The target is a STAS/SEC14 domain-containing protein from Sphingobium, and the sequence used may be only one domain of it. The binder is a minibinder of 69 residues. Nobody has made or tested any of the proteins described here: structures and effects on binding alike are computed predictions.

Target sequence: MVEIDLLSDPDGIMAIFASGQWELVDVDLLYRNLRIELSRRRAHGRPIRILFDITEALRPSEAVAARTLWQMQRTFQPSDRVAILTNDIDQKKRLRLLLESTNVAVFSSKLPSEMWLTSDIDRPY

Starting binder sequence: SRKRENVEEVERILDENPNGIEIAEDILSDFFEMFGSEKYKRKQEKLKSEGKLTKESILKLLRDFFGVP

Backbone model:
Amino acid sequence: MVEIDLLSDPDGIMAIFASGQWELVDVDLLYRNLRIELSRRRAHGRPIRILFDITEALRPSEAVAARTLWQMQRTFQPSDRVAILTNDIDQKKRLRLLLESTNVAVFSSKLPSEMWLTSDIDRPY
Amino acid sequence: SRKRENVEEVERILDENPNGIEIAEDILSDFFEMFGSEKYKRKQEKLKSEGKLTKESILKLLRDFFGVP
Repeated sequence: MVEIDLLSDPDGIMAIFASGQWELVDVDLLYRNLRIELSRRRAHGRPIRILFDITEALRPSEAVAARTLWQMQRTFQPSDRVAILTNDIDQKKRLRLLLESTNVAVFSSKLPSEMWLTSDIDRPY
Repeated sequence: SRKRENVEEVERILDENPNGIEIAEDILSDFFEMFGSEKYKRKQEKLKSEGKLTKESILKLLRDFFGVP
């Protein structure tokens, strides 16, 4: 199951929570809905800061992961910041190797992810 | 400041959780990796290898990294 939590956050962070088993249709539906919400936020001139919390999600198939990367590339702009939060150390290492964008970063702890999302500091890797 | 608030939150985690040192290790690792200090990452690794990761050493390292008292 995938949930977007659009509750207001004093720091302007949009939280997305994923749980359970992801399928291709879940990815496409998430990103269709996400692009609508991003369009609304961009219209207000606010920077986009997203926390993708996947700590409750099952590890996706390679097909689902590839579809997700494709959706990310077509959805996010260089001025956006996206933090992926996982509690799986092997997945953290794998995602850090696969993600080449400097505006997408992978964390295993929420606190550093929130600090990075609200900072102007570039990803060091 | 957000840096001082983060130190205070790590201290609370250490005080309130029986596995607080393990949780704080992950937090420090992410801070040092993402905010560009190989120096502090190596300091953390050395403390861990010597069995010296304690509440006190963790907070001292984080305060020093952020430049807070």

In the predicted complex, the starting design lays its first two helices on the target, with some help from its fourth. Helix 2 carries most of the contact. Its D30 forms salt bridges with the target's K92 and R96 and hydrogen-bonds to the loop residues S108 and S109, while E33 pairs with the same two basic residues. Around this charged patch, the binder's I27, F31, M34 and F35 rest against a largely nonpolar surface that includes the target's F107, L111, P112, M115, W116 and I121. The backbones of D26 and I27 also hydrogen-bond to S109. From helix 1, N6 and E9 lie against L111, and R2 reaches D11 and M115. From helix 4, F66 touches M115. The starting design is the first template, and each variant below is compared with the template of the moment.

What should we expect from F66I, which replaces an aromatic side chain on helix 4 with a smaller, branched one? Predicted binding is greatly reduced, so the template keeps F66. In the template, the phenylalanine packs against the target's M115. With isoleucine, the model no longer settles on a reliable placement, so there are no new contacts to read. One plausible reason is that isoleucine lacks the flat aromatic ring that F66 offers M115.

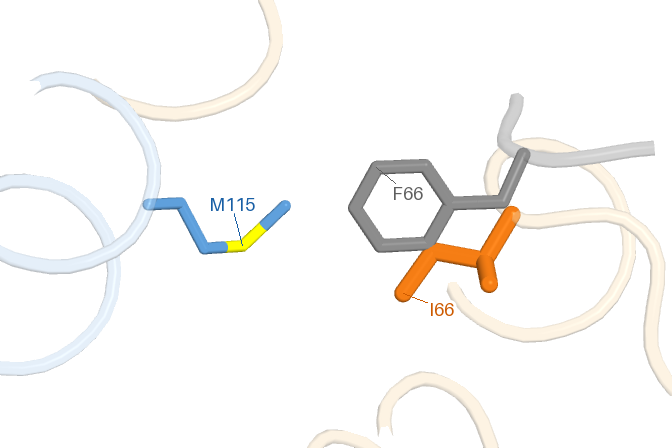
Close-up of F66I, with the old side chain in gray, the new one in orange and the target's M115 in blue. Here and below, any dashes link polar atoms that lie close in one sampled model; only those that persist from model to model count as bonds in the text.

Suppose helix 2 takes I27V and F35I while helix 4 takes F66W. How does the I27V/F35I/F66W variant compare? It scores below the template in predicted binding, and none of its mutations is kept. The binder shifts on the target. V27 still reaches P112, and adds L111 and M115, but the backbone hydrogen bonds from positions 26 and 27 to S109 are gone. I35 keeps W116 and loses M115 and I121, and W66 makes only slight contact with S119. The smaller side chain at position 35 may cover less of the nonpolar surface, though three mutations made together can't be judged separately.

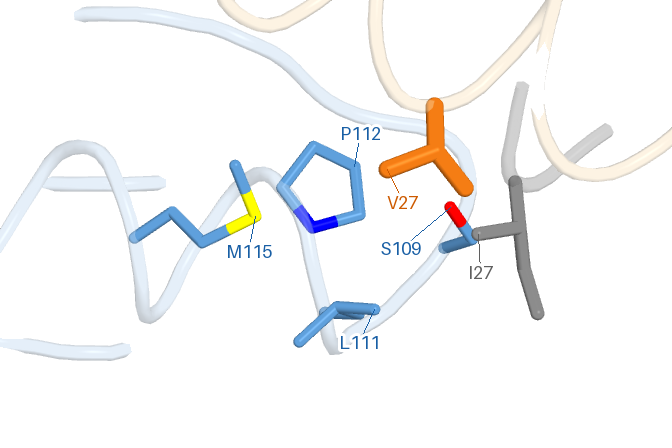
Close-up of I27V with the target's S109, L111, P112 and M115.

N6 sits on helix 1, against the target's L111. What does N6A do, trading a polar side chain for a small nonpolar one? Predicted affinity rises, and N6A becomes part of the template. The contact itself gets lighter, since A6 only grazes L111 and M115. The gain may come from no longer holding a polar amide against a nonpolar leucine. As the only mutation in this variant, N6A accounts for the predicted improvement.

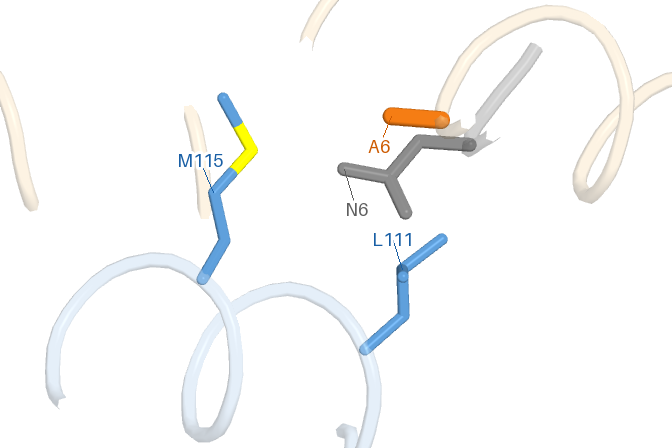
Close-up of N6A with the target's L111 and M115.

Three helix 2 residues now change together, as F31S/E33N/F35I. Does the interface tolerate it? The variant is predicted to diminish binding severely, and the template is unchanged. Before the mutations, F31 covers L111, P112 and M115, F35 rests on I121, and E33 holds its salt bridges to K92 and R96. Afterwards, no dependable pose emerges. The set removes two aromatic rings and a negative charge, which probably weakens both the nonpolar and the charged parts of the contact, but the share of each mutation is unknown.

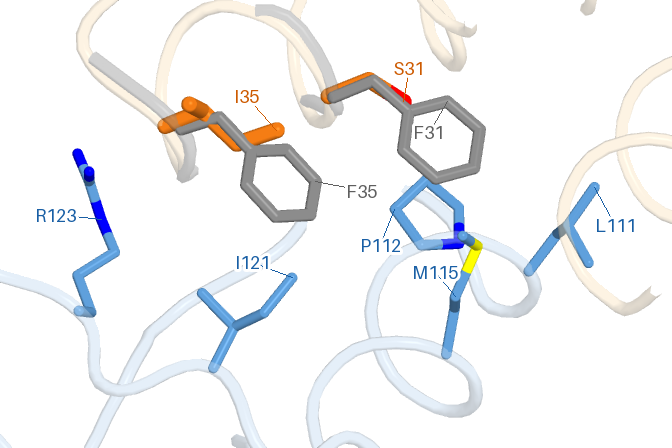
Close-up of F35I and F31S, with the variant laid onto the earlier design's pose, near the target's L111, P112, M115, I121 and R123.

What if only the acid at position 30 goes, as D30I? Predicted affinity is lower, though the drop is less drastic than the last one, and D30 stays. The aspartate had bridged K92 and R96, hydrogen-bonded to S108 and S109, and touched F107 and P112. I30 keeps F107 and picks up P124, but an uncharged side chain can form neither the salt bridges nor the hydrogen bonds. The binder shifts, and new salt bridges from E22 to K93 and from D26 to K92 appear. They apparently don't make up for what D30 supplied.

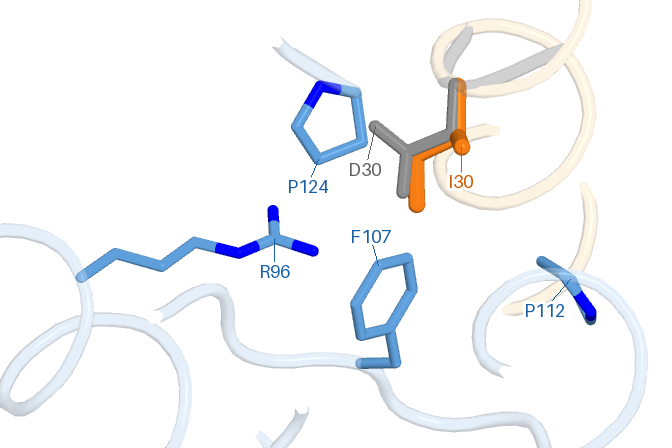
Close-up of D30I, with the old binder laid onto the new pose, near the target's R96, F107, P112 and P124.

Next come two mutations near the start of helix 1 and one on helix 2: R2T/K3W/M34D. What is the result? Predicted binding is strongly reduced, and all three are dropped. In the template, R2 hydrogen-bonds to T118, K3 has only a glancing contact with M115, and M34 lies against F107, W116 and R123. The variant has no pose that can be trusted. Putting a charged aspartate where methionine met F107 and W116 is a likely problem, but R2T and K3W may contribute as well.

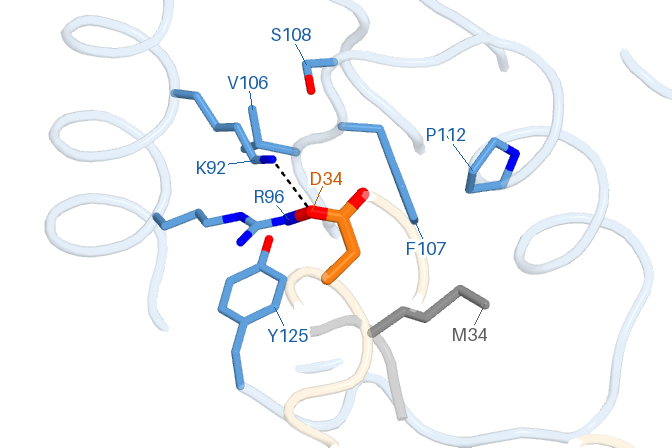
Close-up of M34D with the target's K92, R96, V106, F107, S108, P112 and Y125.

Can E33 become nonpolar if helix 1 changes too, as in K3R/V10A/E33V? The computed result is much worse than the template, which therefore stands. K3 and V10 make only marginal contacts, with M115 and L111 respectively, whereas E33 forms salt bridges with K92 and R96. Again the model finds no convincing placement. Valine has no charge to offer those two basic residues, which makes E33V the natural suspect, though this variant doesn't isolate it.

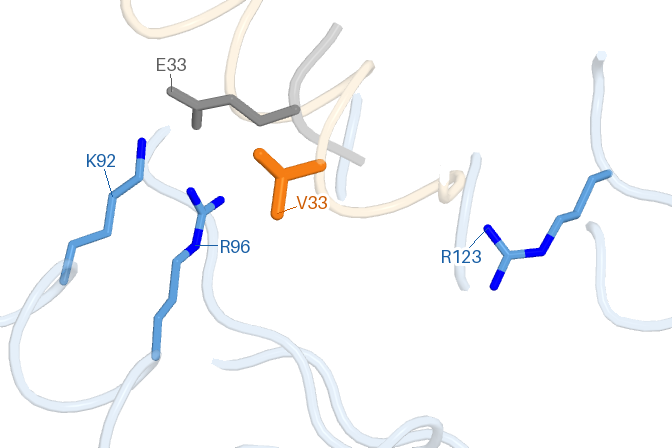
Close-up of E33V with the target's K92, R96 and R123.

Now three acidic residues become lysines: D26K on helix 2, and E38K and E45K on helix 3. What does reversing these charges do? The D26K/E38K/E45K variant scores far above the template in predicted binding, and all three mutations are carried forward. The contacts give little hint of why. K26 brushes N87, S108 and S109 but loses the backbone hydrogen bond to S109, and positions 38 and 45 have no lasting contact with the target before or after. Elsewhere, R2 moves from T118 to D120, A6 settles on L111, and F31 reaches I121, while M34 gives up W116 and R123. The credit belongs to the set.

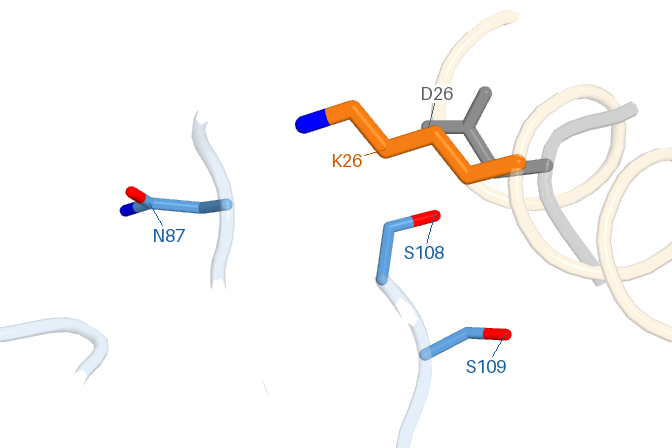
Close-up of D26K with the target's N87, S108 and S109.

With that template in place, F66W can be tried alone. Does a larger aromatic ring suit position 66? It is predicted to diminish binding sharply, so the phenylalanine stays. This is surprising from the contacts, because F66 only skims M115 and I121, while W66 packs more firmly on M115. R2 also regains its hydrogen bond to T118, and I27 adds L111. On the other side, R2 loses D120, and A6 loses L111 and M115. Tryptophan's extra bulk may disturb its surroundings, but the contacts don't settle the matter.

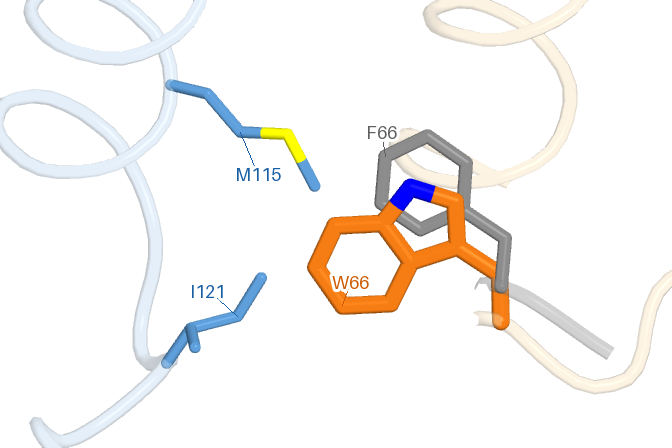
Close-up of F66W with the target's M115 and I121.

L28 lies on helix 2 but has no steady contact with the target. Is L28A therefore harmless? No: predicted affinity falls a long way, and L28 is retained. A28 doesn't touch the target either, so the direct contacts at this position can't explain the drop. Nearby, A6 loses L111 and M115 and M34 loses R96, while R2 regains T118 and M34 regains W116. Leucine is much larger than alanine, so one possibility is that L28 helps fill the binder's own interior.

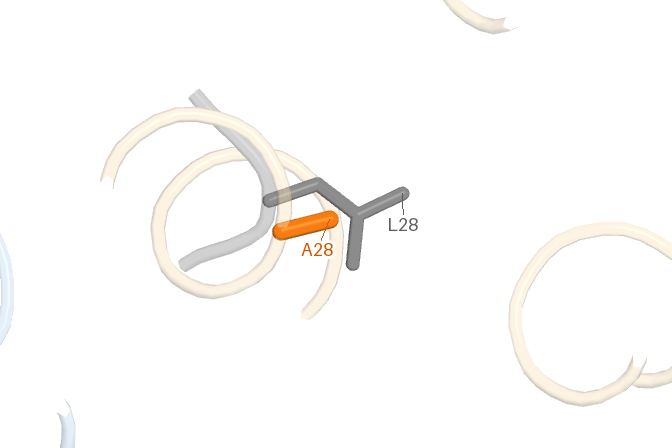
Close-up of L28A, where no target residue is close enough to be drawn.

What happens when V10M on helix 1, S29T on helix 2 and G36K in the loop after it are combined? Predicted binding is improved, and V10M/S29T/G36K joins the template. M10 touches L111 as lightly as V10 did, and T29 makes faint contact with K92. The clearest new contact is at position 36, where the lysine side chain hydrogen-bonds to the backbone of the target's R123; glycine has no side chain to do this. K26 also packs on S108 and recovers the backbone hydrogen bond to S109, and I27 reaches L111, though R2 loses D120 and A6 loses L111 and M115. G36K is a reasonable candidate for the gain, but so far only as part of a trio.

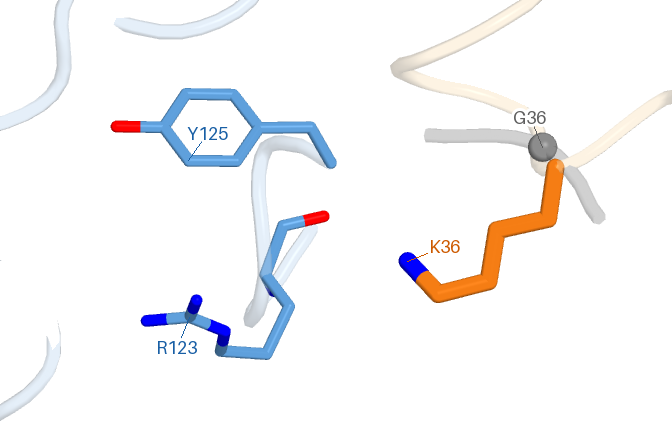
Close-up of G36K with the target's R123 and Y125.

How much depends on the polar end of that new lysine? K36I replaces it with a nonpolar side chain. The variant scores below the template in predicted binding, and K36 remains. I36 has no steady contact with the target, and the hydrogen bond to the backbone of R123 disappears, as it must when the side chain has no polar group. K26 also loses its packing on S108, while R2 gains S119. As a single mutation, this supports a useful role for K36.

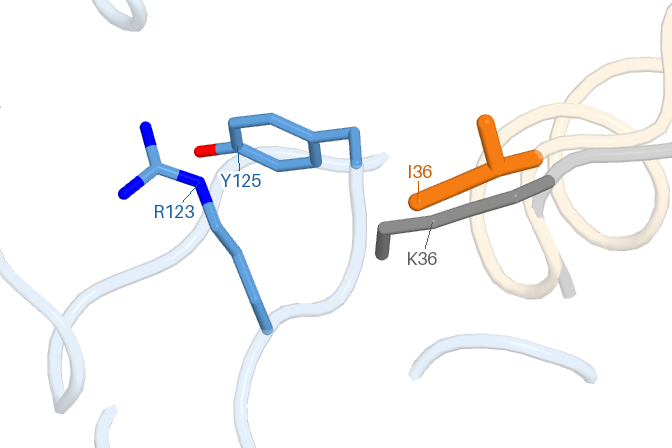
Close-up of K36I with the target's R123 and Y125.

Would more nonpolar surface help across the two main helices, with E9V, F31V and E33W together? E9V/F31V/E33W is predicted to cut binding heavily, and the template is kept. Here E9 packs on L111, F31 covers L111, P112 and M115, and E33 bridges K92 and R96. The variant gives no pose firm enough to interpret. Tryptophan, however large, can't replace glutamate's negative charge beside two basic residues, and that may be part of the trouble; the other two mutations can't be ruled out.

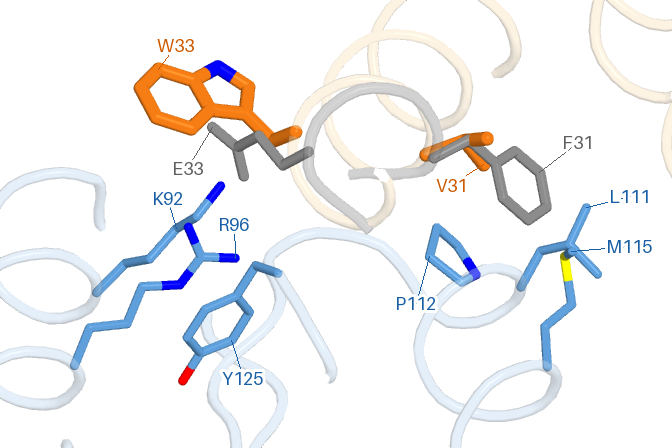
Close-up of F31V and E33W with the target's K92, R96, L111, P112, M115 and Y125.

What if K26L, E33R and F66L are made at once? The K26L/E33R/F66L variant has much lower predicted affinity, and nothing from it is adopted. In the template, K26 packs on S108 while its backbone hydrogen-bonds to S109, E33 holds its salt bridges, and F66 lightly touches M115. None of this can be followed into the variant, whose placement is uncertain. E33R sets a positive charge facing K92 and R96, where repulsion is likely, but the three effects remain entangled.

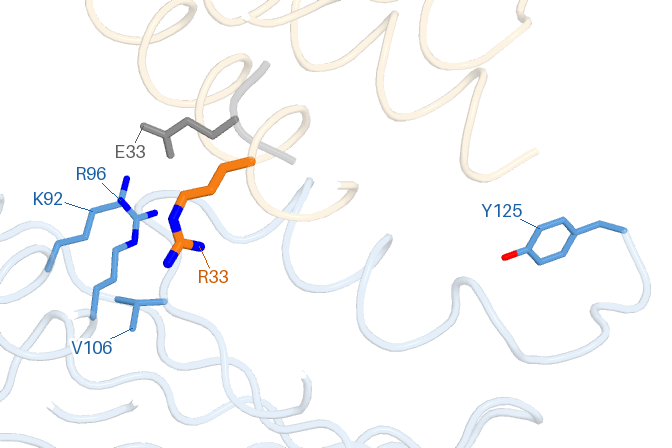
Close-up of E33R with the target's K92, R96, V106 and Y125.

Is lysine special at position 36, or will another basic residue serve? M10V/K36R/Q44L tests this alongside a return to valine on helix 1 and a change on helix 3. Predicted binding is essentially unchanged, so the template stays as it is. R36 exchanges the hydrogen bond to R123's backbone for one to the backbone of Y125, and packs on both residues despite sitting near R123's like charge. V10 grazes L111 just as M10 did, L44 has no steady contact with the target, and F35 loses M115. Arginine can also hydrogen-bond through its side chain, which may be why the swap costs nothing overall.

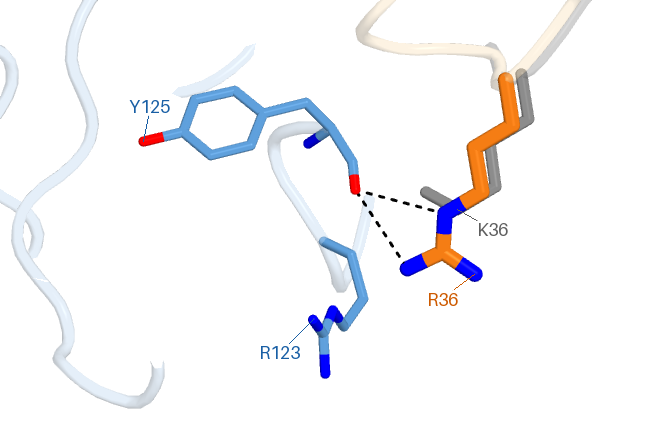
Close-up of K36R with the target's R123 and Y125.

What do E33S, M34Q and K36P do together, two at the end of helix 2 and one in the loop? Predicted binding falls far below the template's, and E33S/M34Q/K36P is set aside. S33 barely meets R96, so the salt bridges are lost, and P36 makes no steady contact. M34 had touched P112, M115, W116, I121 and P124; Q34 keeps W116, adds A105 and F107, and hydrogen-bonds to the backbone of V106. The binder also shifts, with R2 now bridging D11 and K26 losing S108 and S109. Losing the charge at position 33 probably hurts, but no single mutation can be blamed.

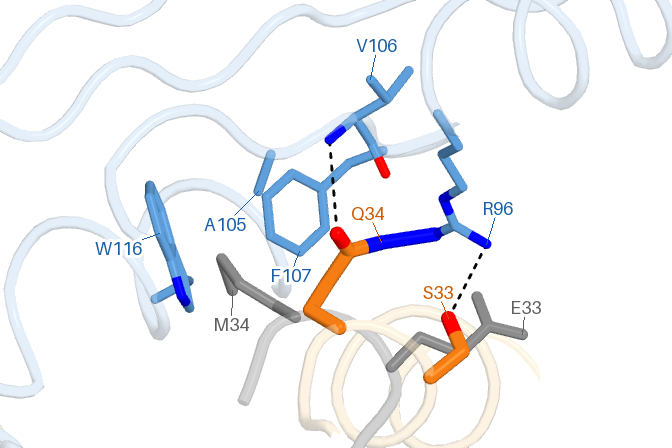
Close-up of M34Q and E33S, with the old binder laid onto the new pose, near the target's R96, A105, V106, F107 and W116.

Does M10V matter when it comes with two changes away from the interface, R42K on helix 3 and P69S at the chain's end? For M10V/R42K/P69S, predicted affinity holds level, and the template doesn't change. Valine and methionine both make the same faint contact with L111, and positions 42 and 69 have no steady target contact with either residue. R42K also preserves the positive charge. Little changes at the interface, in keeping with the flat result.

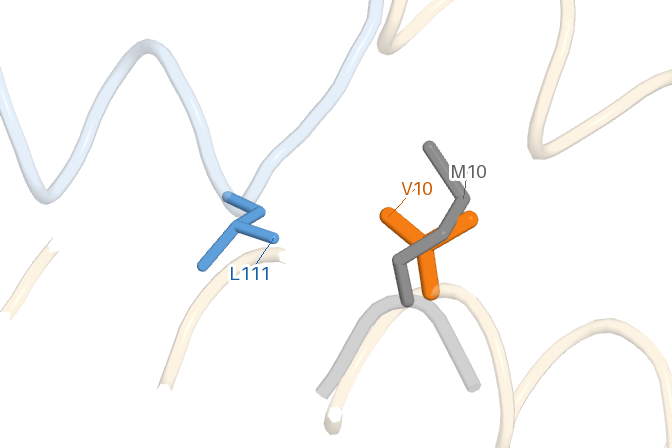
Close-up of M10V with the target's L111.

E9 is an acid lying against the nonpolar L111. Does its charge do anything useful there? With E9A alone, predicted binding stays about the same, and the template keeps E9. A9 still packs on L111, and the glutamate had no salt bridge to lose. The likely reading is that this spot needs neither the charge nor the length of glutamate.

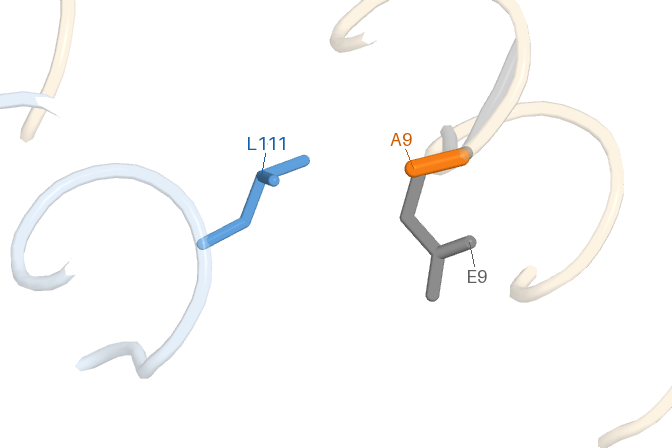
Close-up of E9A with the target's L111.

Finally, can the nonpolar face be reshaped while staying mostly nonpolar, using I27M, F31Y and F66L? The I27M/F31Y/F66L variant is predicted to do much worse than the template, which is retained. I27 had packed on S109, L111 and P112, F31 on L111, P112 and M115, and F66 lightly on M115. The variant yields no reliable pose. F31Y adds a polar hydroxyl to a ring that sits among nonpolar residues, a possible cause, but I27M and F66L changed at the same time.

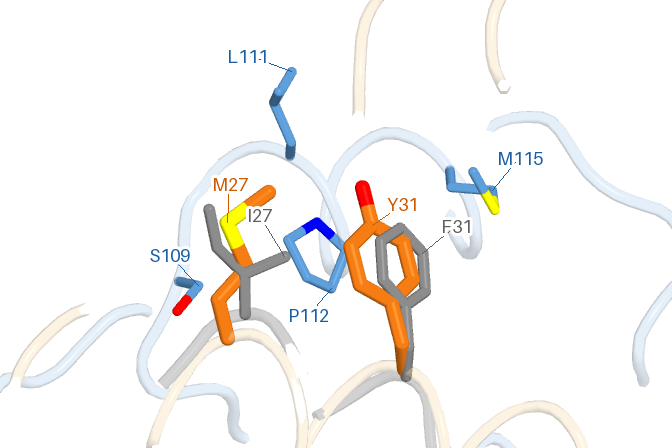
Close-up of I27M and F31Y with the target's S109, L111, P112 and M115.

The best design overall is therefore the starting binder with N6A, D26K/E38K/E45K and V10M/S29T/G36K, and its predicted binding is far better than at the start.

Final binder sequence: SRKREAVEEMERILDENPNGIEIAEKILTDFFEMFKSKKYKRKQKKLKSEGKLTKESILKLLRDFFGVP

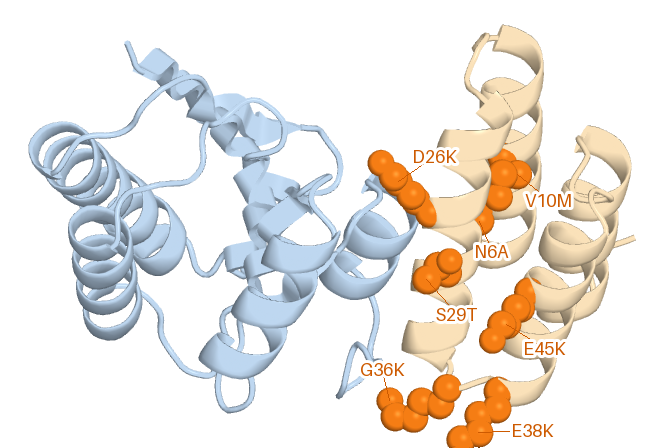
The whole final complex, with the target in pale blue, the binder in pale orange, and the side chains that differ from the start shown as orange spheres.

What, then, does this target want from a binder? The predictions favor a helix that presents acids to the target's K92 and R96. D30 has the firmest support, since replacing it alone lowers predicted binding. At E33, asparagine, valine, tryptophan, arginine and serine all appear in variants that fare far worse. Every one of them came with other mutations, so the case for glutamate is consistent but indirect.

Beside those acids, the predictions favor broad nonpolar side chains facing L111, P112, M115, W116 and I121. I27, F31, M34 and F35 fill this role, and every variant that altered any of them lost predicted binding, though always in combination. A charged or polar replacement for M34 looks especially risky. F66 is worth keeping too: isoleucine and tryptophan each did much worse alone, even though the final contact is slight. L28 deserves the same care despite never steadily touching the target, because shortening it to alanine was costly by itself.

At the edges, a small nonpolar residue suits position 6, next to L111, better than asparagine does. Position 36 favors a long basic side chain that can hydrogen-bond to the target's backbone near R123 and Y125: lysine outscored isoleucine directly, and arginine held level within a trio. Lysines at 26, 38 and 45 brought a large predicted gain as a set, for reasons the contacts don't reveal. Positions 9 and 10 look more forgiving, since alanine at 9 and valine at 10 left the predictions level. The main things to avoid are losing the acids that face K92 and R96, putting polar or charged groups into the nonpolar patch, and assuming that a residue without target contact is free to change.